Substitutions in a minibinder against a Croceibacter DinB-like protein

The starting design is an 80-residue minibinder that sits against a mostly helical patch of a DinB-like domain-containing protein from Croceibacter. Every structure and verdict here comes from computation, not from an assay.

Target sequence: MKKSIIKSLQYTLNKSTDLLTQIDSDSYINNTVGPFYSSVGSHIRHTLDFLNCILNSIENNNDIDLTLRNRDEAISKNKYKAIEEVDSIKNRLDNIKNIEDIVYVIDDCGTGKIGINYTLESILAQANSHTIHHFASISFILYQLNIDYEIKGFGYNATTPIPKRKGI

Starting design: QRVDFKDANDPSFSKEISLAAFRYIFRDLVKRNPAFRAAFERAGGGAGVDPDDLSDQEILAILRSSPELQQLMIEYFKKH

Predicted starting complex, target first:
Amino acid sequence: MKKSIIKSLQYTLNKSTDLLTQIDSDSYINNTVGPFYSSVGSHIRHTLDFLNCILNSIENNNDIDLTLRNRDEAISKNKYKAIEEVDSIKNRLDNIKNIEDIVYVIDDCGTGKIGINYTLESILAQANSHTIHHFASISFILYQLNIDYEIKGFGYNATTPIPKRKGI
Amino acid sequence: QRVDFKDANDPSFSKEISLAAFRYIFRDLVKRNPAFRAAFERAGGGAGVDPDDLSDQEILAILRSSPELQQLMIEYFKKH
């Protein structure tokens, strides 16, 4: 089987649907955990907005402008719509053919807009890391809410050792 | 495509979700919930059947044939 960033990103997104089936809707929208008071739903929406920005741009043969993302606020309030959107994104990822192509990406990395030449596979690798970043935030929120879930390695990069001892 | 759930014992309950969301939830419950797995097997899903190998039409047929599975889905939606 051919290994690809497409398969890795889909594997990562599967963890989001696994999480969403396991937690209840009240926990999904709960925004009471500091310091940012963002919900699980908000983090899922940010993840999907990033991916939709990439997919919409390449499907319309446009540069990827990460500073002009649509905000689908319904996603942050409805975990079932989030599951549906993850499924849609996974299917759209299967349609990508020329993963080594150069794409122009506009982003604001902290000092105003810049343009960067990426390969498509490189921006998708960034999307994978961006997704895991939000998973780490989600894991802290759910821990503070005292909510259990069963997903191995959730919020960890594949190369980060997962602690095996209690409390460490 | 949409999937609807009504509860004959609770007329105030109604749930409509996409087929995609239903498929993921159904498959997860078969894999992780022992009561759901047992009801799946009684409904003709068969011992040892991997729910990921079933088509959407097969999943819907199993659901429609089993009041027990339908009730377990309703309980899931009320809790989650």

The binder's first helix makes most of the contacts. Its Y24 lies against target I83 and D87 and hydrogen bonds to D87 and K90, while its R23 forms a salt bridge with D87. Binder K15, I17, I25 and F77 gather around target Y80. The binder's first two strands reach target E84, and its C-terminal end meets target T21, D24, S25 and K79. Each candidate is built on the working design, the best so far, and compared with it. Substitutions always refer to the binder.

The first candidate is S18K+A20R+A21M+R32N. S18, on the second strand, rests on target E84, while A20, A21 and R32, on the first helix, touch target D87, I83 and Q22. The change is predicted to impair binding severely, and no reliable pose emerges. Three small residues grow at once, so crowding is plausible, though no single substitution can be blamed.

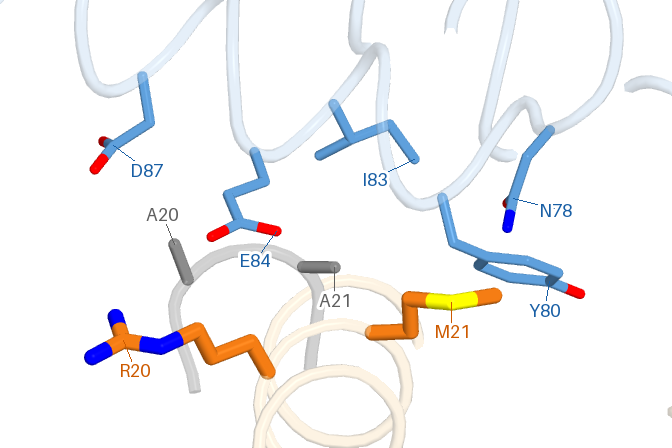
A21M and A20R, laid onto the earlier pose near target Y80, I83, E84 and D87, with old side chains gray, new ones orange and target residues blue. Each close-up shows one of several predicted models, with close polar atoms joined by dashes; only those that persist from model to model count as bonds in the text.

In R2K+A8P+L63H+H80N, the outgoing R2 forms a salt bridge with target E84, and the terminal H80 lies on target D24 and hydrogen bonds through its backbone to S25. A8 and L63 have no steady target contact. This candidate is favored by the calculation and becomes the working design. N80 keeps the old contacts and adds backbone hydrogen bonds to target K79 and Y80, while K2 only grazes E84. The smaller asparagine may let the chain end settle closer, although its share of the gain is not isolated.

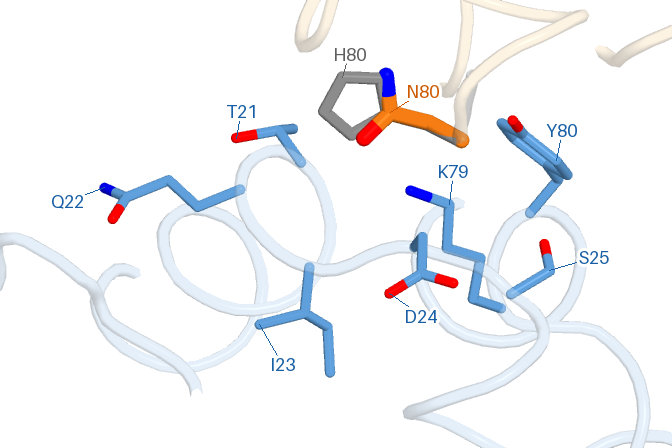
H80N with target D24, S25, K79 and Y80.

Next comes K15L+S18H+I25L+D28L. K15 and I25 lean on target Y80, S18 on E84, and D28 hydrogen bonds to target T21. The set is predicted to be highly damaging, and the binder cannot be placed with confidence. Leucine cannot make the side-chain hydrogen bond to T21, and the altered shapes around Y80 may add to the cost.

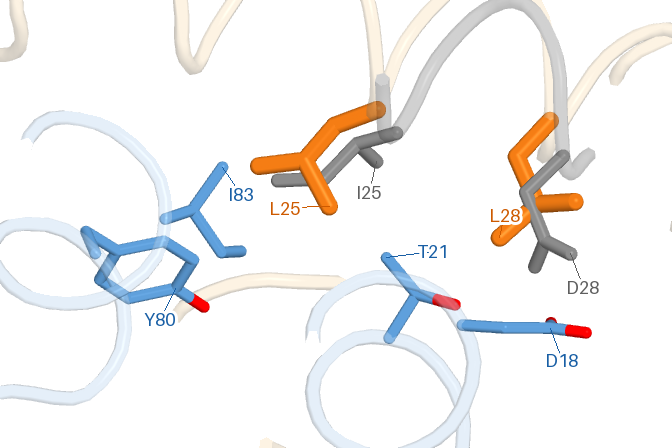
I25L and D28L with target D18, T21, Y80 and I83.

K15I+A20G+R32K+Y76L replaces residues touching target Y80, D87 and Q22, along with Y76 of the fourth helix, which hydrogen bonds to target K79 and the backbone of T21. It is far inferior by the score, and the binder adopts a different pose. I15 now meets target E84, G20 has no steady partner, K32 sits near the like-charged K79, and L76 touches N78 and Y80. Losing the tyrosine's hydrogen bonds may have released the original arrangement.

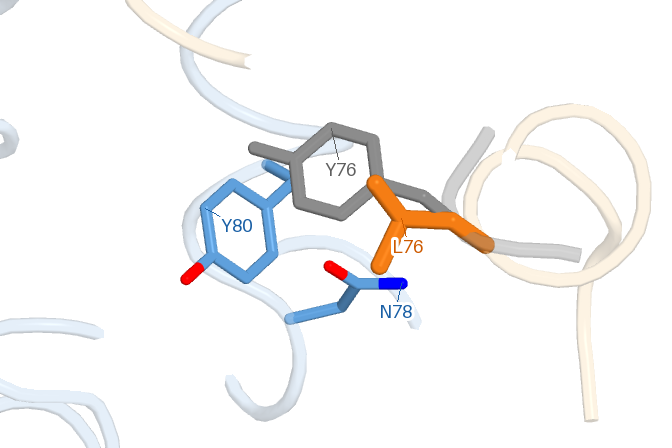
Y76L with target N78 and Y80, the old binder laid onto the new pose.

D28S+R42K+M73F+F77L alters two interface residues, D28 against target T21 and F77 against target Y80, and two with no steady target contact. It is predicted to improve binding greatly and becomes the working design. S28 keeps the hydrogen bond to T21, and L77 still lies on Y80. Elsewhere, binder A21 gains contact with Y80 and binder R32 forms a salt bridge with target E150. Serine may suit this spot because it bonds without a negative charge, which in the starting design lay close to target D18. The smaller leucine may also ease the fit, but the four effects cannot be separated.

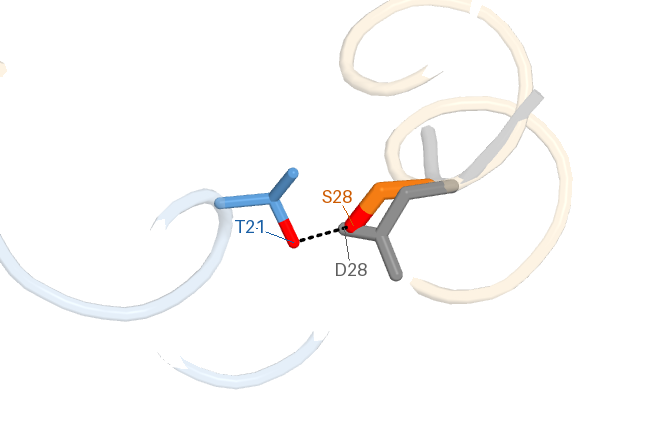
D28S with target T21.

K15V+A21K+Y24F+S28A works on the center of the interface. K15 and A21 touch target Y80, A21 also meets I83, Y24 hydrogen bonds to D87 and K90, and S28 to T21. The combination is expected to hurt badly and yields no trustworthy pose. Two hydrogen-bonding hydroxyls disappear while a long, charged lysine enters a hydrophobic contact, and either could be costly.

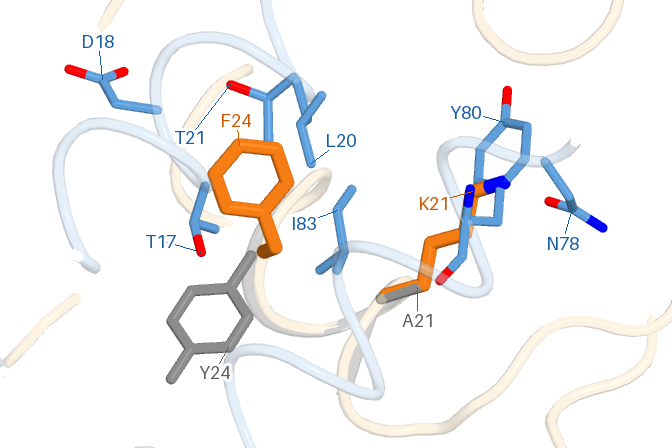
Y24F and A21K, laid onto the earlier pose near target T17, T21, Y80 and I83.

K15I+I17S+Y24F+I25F changes three residues that surround target Y80, together with Y24, which spans target T17, I83, D87 and K90. The calculation strongly disfavors it and leaves the pose uncertain. Serine offers little nonpolar surface to the Y80 ring, phenylalanine may be too bulky at binder position 25, and the hydroxyl at position 24 is again missing.

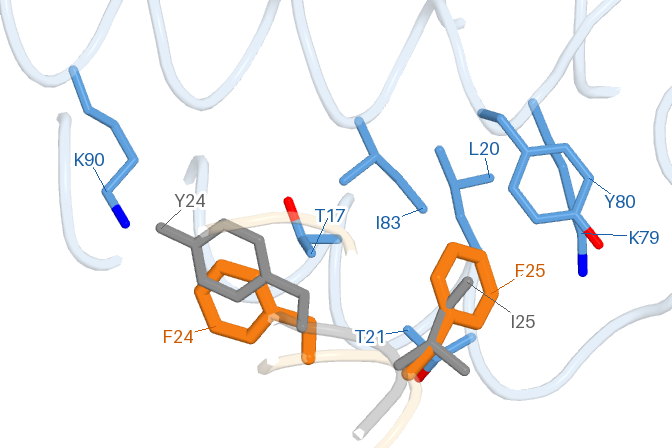
Y24F and I25F with target T17, Y80, I83 and K90.

In K2R+I17L+A21V+Y24L, the outgoing K2 grazes target E84, I17 and A21 lie on Y80, and Y24 bonds to D87 and K90. Binding is predicted to be much weaker. R2 recovers the E84 salt bridge and L17 stays on Y80, but V21 trades Y80 for E84. L24 keeps target T17 and D87 while losing I83 and both hydrogen bonds, and binder S18 and A20 lose their contacts. The restored salt bridge apparently cannot pay for a disturbed first helix.

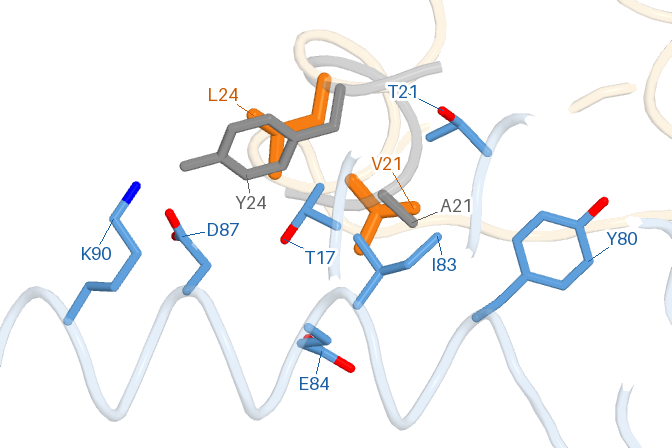
Y24L and A21V with target T17, Y80, I83, E84, D87 and K90.

I17M+I25M+R32A+Y76R replaces both isoleucines on target Y80, the Y76 that bonds to T21 and K79, and R32, which by now forms salt bridges with target D18 and E150. It ranks far below the working design by the score, with no dependable pose. Alanine cannot pair with those acids, and an arginine at binder position 76 might be repelled by target K79.

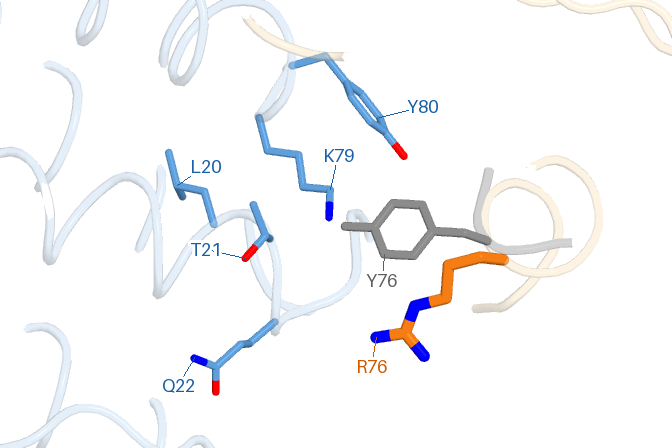
Y76R, laid onto the earlier pose near target T21, K79 and Y80.

K15L+A21K+R23E+R32H takes out two residues on target Y80 and two arginines, R23 paired with target D87 and R32 with D18 and E150. The change is predicted to be severely damaging, and no confident placement is found. Glutamate would face a like charge at D87, and histidine is shorter than arginine and mostly neutral, so both ends of the helix probably lose electrostatic support.

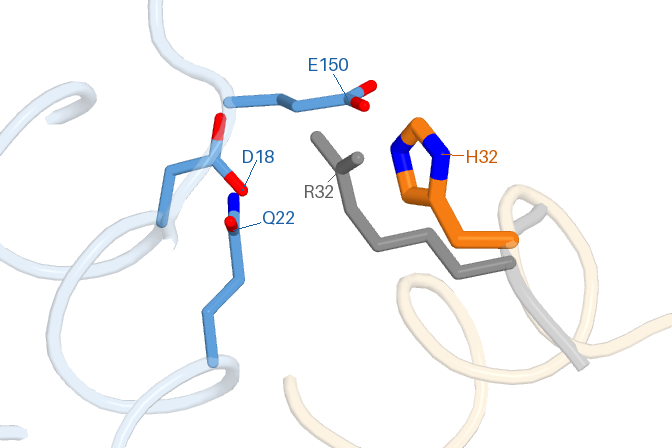
R32H, laid onto the earlier pose near target D18, Q22 and E150.

With A20Y+S28Y+L77A+N80R, the residues replaced are those on target D87, T21, Y80 and the D24 and S25 region, respectively. The calculation disfavors this candidate by a wide margin. Y20 spreads across target N14, T17, I83, V86, D87 and K90, and R80 retains D24 and S25 contacts. However, Y28 leaves T21 for Q22, A77 hardly reaches Y80, and binder I17, S18 and A21 lose contacts with Y80 or E84. The new bulk seems to shift the binder off Y80, so a residue that touches more need not make a better design.

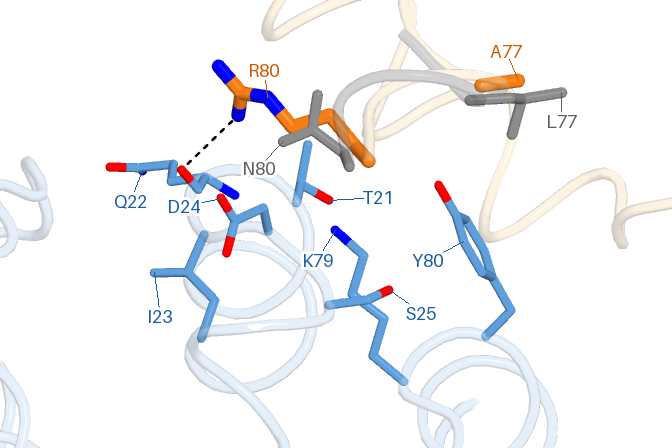
N80R and L77A with target Q22, D24, S25, K79 and Y80.

A21L+Y24F+S28A+R32Q runs along the first helix, where A21 touches target Y80 and I83, Y24 bonds to D87 and K90, S28 to T21, and R32 to D18 and E150. It is predicted to impair binding heavily, and the pose is unresolved. These look like modest exchanges, yet together they remove two hydroxyls and a charge while enlarging a residue that probably has little room.

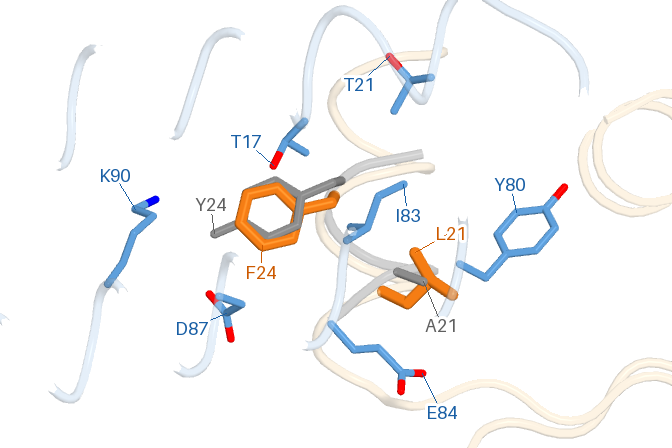
Y24F and A21L with target Y80, I83, D87 and K90.

K15R+S28A+Y76I+N80F involves K15 on target Y80, the two residues that hydrogen bond to target T21, and N80 beside target D24 and S25. This is expected to hurt a great deal, and no credible pose results. Neither alanine nor isoleucine has a polar side chain to offer T21, which may leave this edge unsecured.

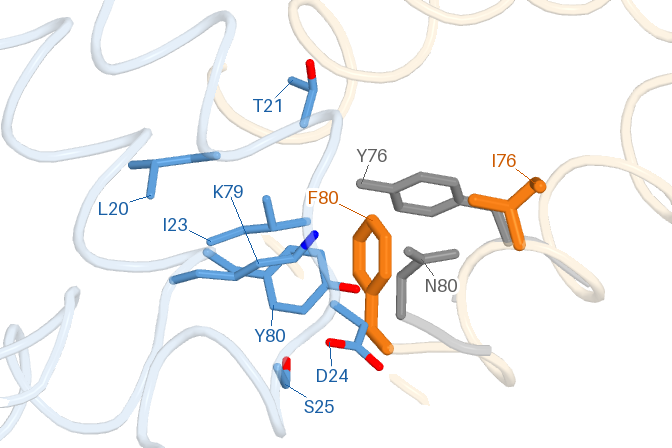
N80F and Y76I, laid onto the earlier pose near target T21, D24, S25 and K79.

S12D+K15Q+S28Y+F40Y pairs two positions lacking steady target contact with K15, on target Y80, and S28, bonded to T21. It is inferior by the score, though the drop is not a large one. Q15 only brushes Y80, and Y28 lies on T21 and Q22 without the hydrogen bond. Binder A21 also loses Y80, and R32 its packing against Q22. The tyrosine seems to be accommodated at the price of a looser fit.

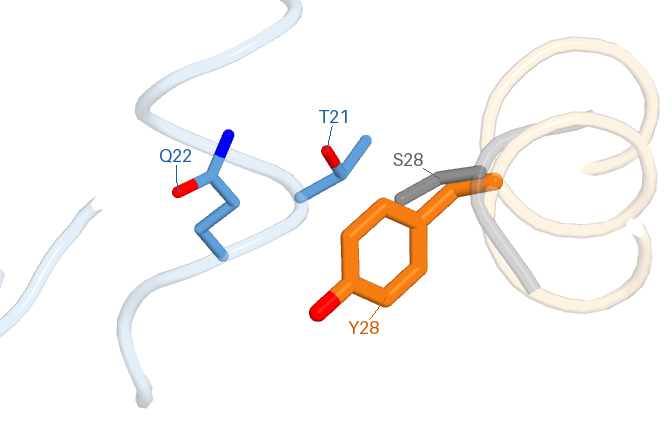
S28Y with target T21 and Q22.

In K15R+S18K+R23Q+S28N, the original residues contact target Y80, E84, D87 and T21, in that order. The set is predicted to be very damaging. R15 stays on Y80, K18 adds a backbone hydrogen bond to E84, N28 bonds to both target D18 and T21, and binder I25 gains I83. Against that, Q23 has no steady partner and binder A21 loses Y80. The missing D87 salt bridge is a reasonable suspect, but the contacts do not fully explain so large a drop.

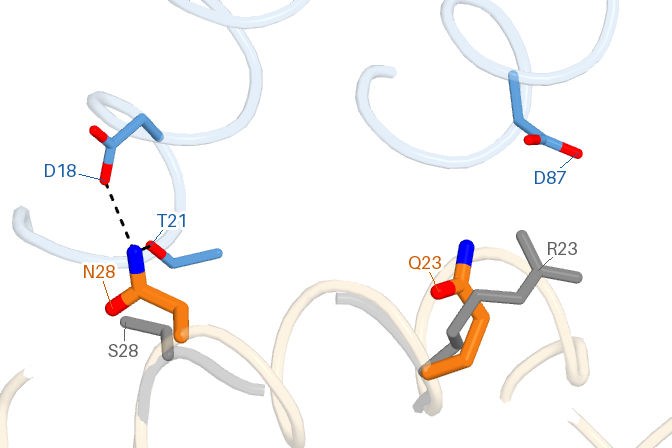
S28N and R23Q with target D18, T21 and D87.

K15F+A20R+S28I+N80Y replaces the residues on target Y80, D87, T21 and the D24 and S25 region with bulkier ones. It is strongly disfavored by the calculation and has no reliable pose. Crowding and the loss of the serine hydroxyl are likely contributors.

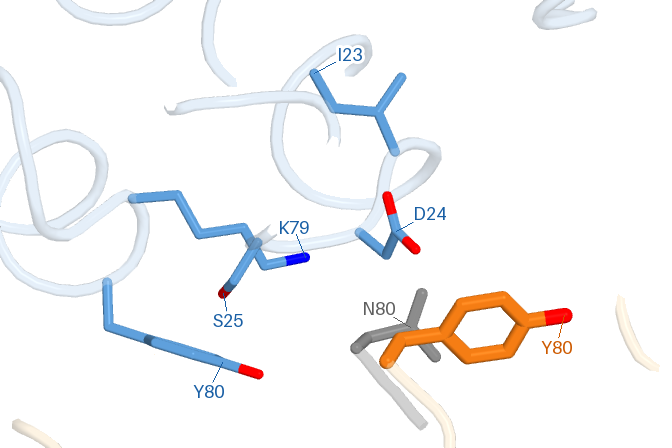
N80Y, laid onto the earlier pose near target D24, S25, K79 and Y80.

The best design overall is therefore the fifth candidate, carrying R2K+A8P+L63H+H80N and D28S+R42K+M73F+F77L. It is predicted to bind far better than the start, with a confidently modelled interface.

Final design: QKVDFKDPNDPSFSKEISLAAFRYIFRSLVKRNPAFRAAFEKAGGGAGVDPDDLSDQEILAIHRSSPELQQLFIEYLKKN

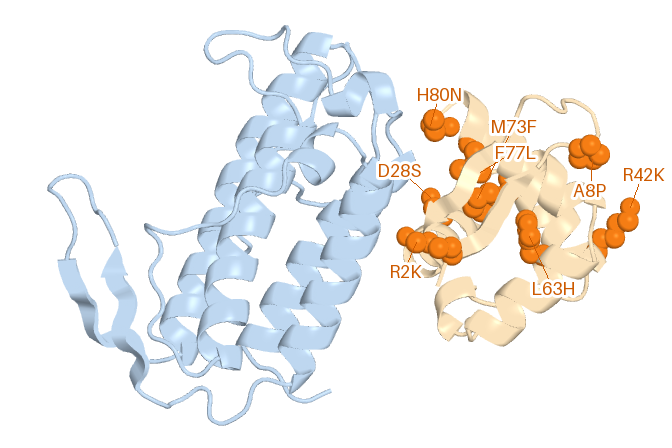
The final complex, with the target pale blue, the binder pale orange and side chains that differ from the start as orange spheres.

Since substitutions always came in groups, preferences at single positions are inferences. The predictions favor a close, largely nonpolar fit around target Y80, supplied by binder K15, I17, A21, I25 and L77, with alanines at binder positions 20 and 21 letting the first helix lie against target D87 and I83. They favor tyrosine at binder position 24, bonding to target D87 and K90, and arginines at 23 and 32, pairing with target D87 and with D18 and E150. Target T21 appears best served by a small, neutral serine at binder position 28 and a tyrosine at 76, and the D24 and S25 region by a compact terminal asparagine whose backbone can hydrogen bond.

The predictions argue against enlarging the two alanines, placing bulk at binder position 28, stripping the hydroxyls from Y24, S28 or Y76, and giving up either interface arginine on the first helix. The salt bridge to target E84 looks dispensable, and new contacts elsewhere are not expected to make up for a looser hold on target Y80.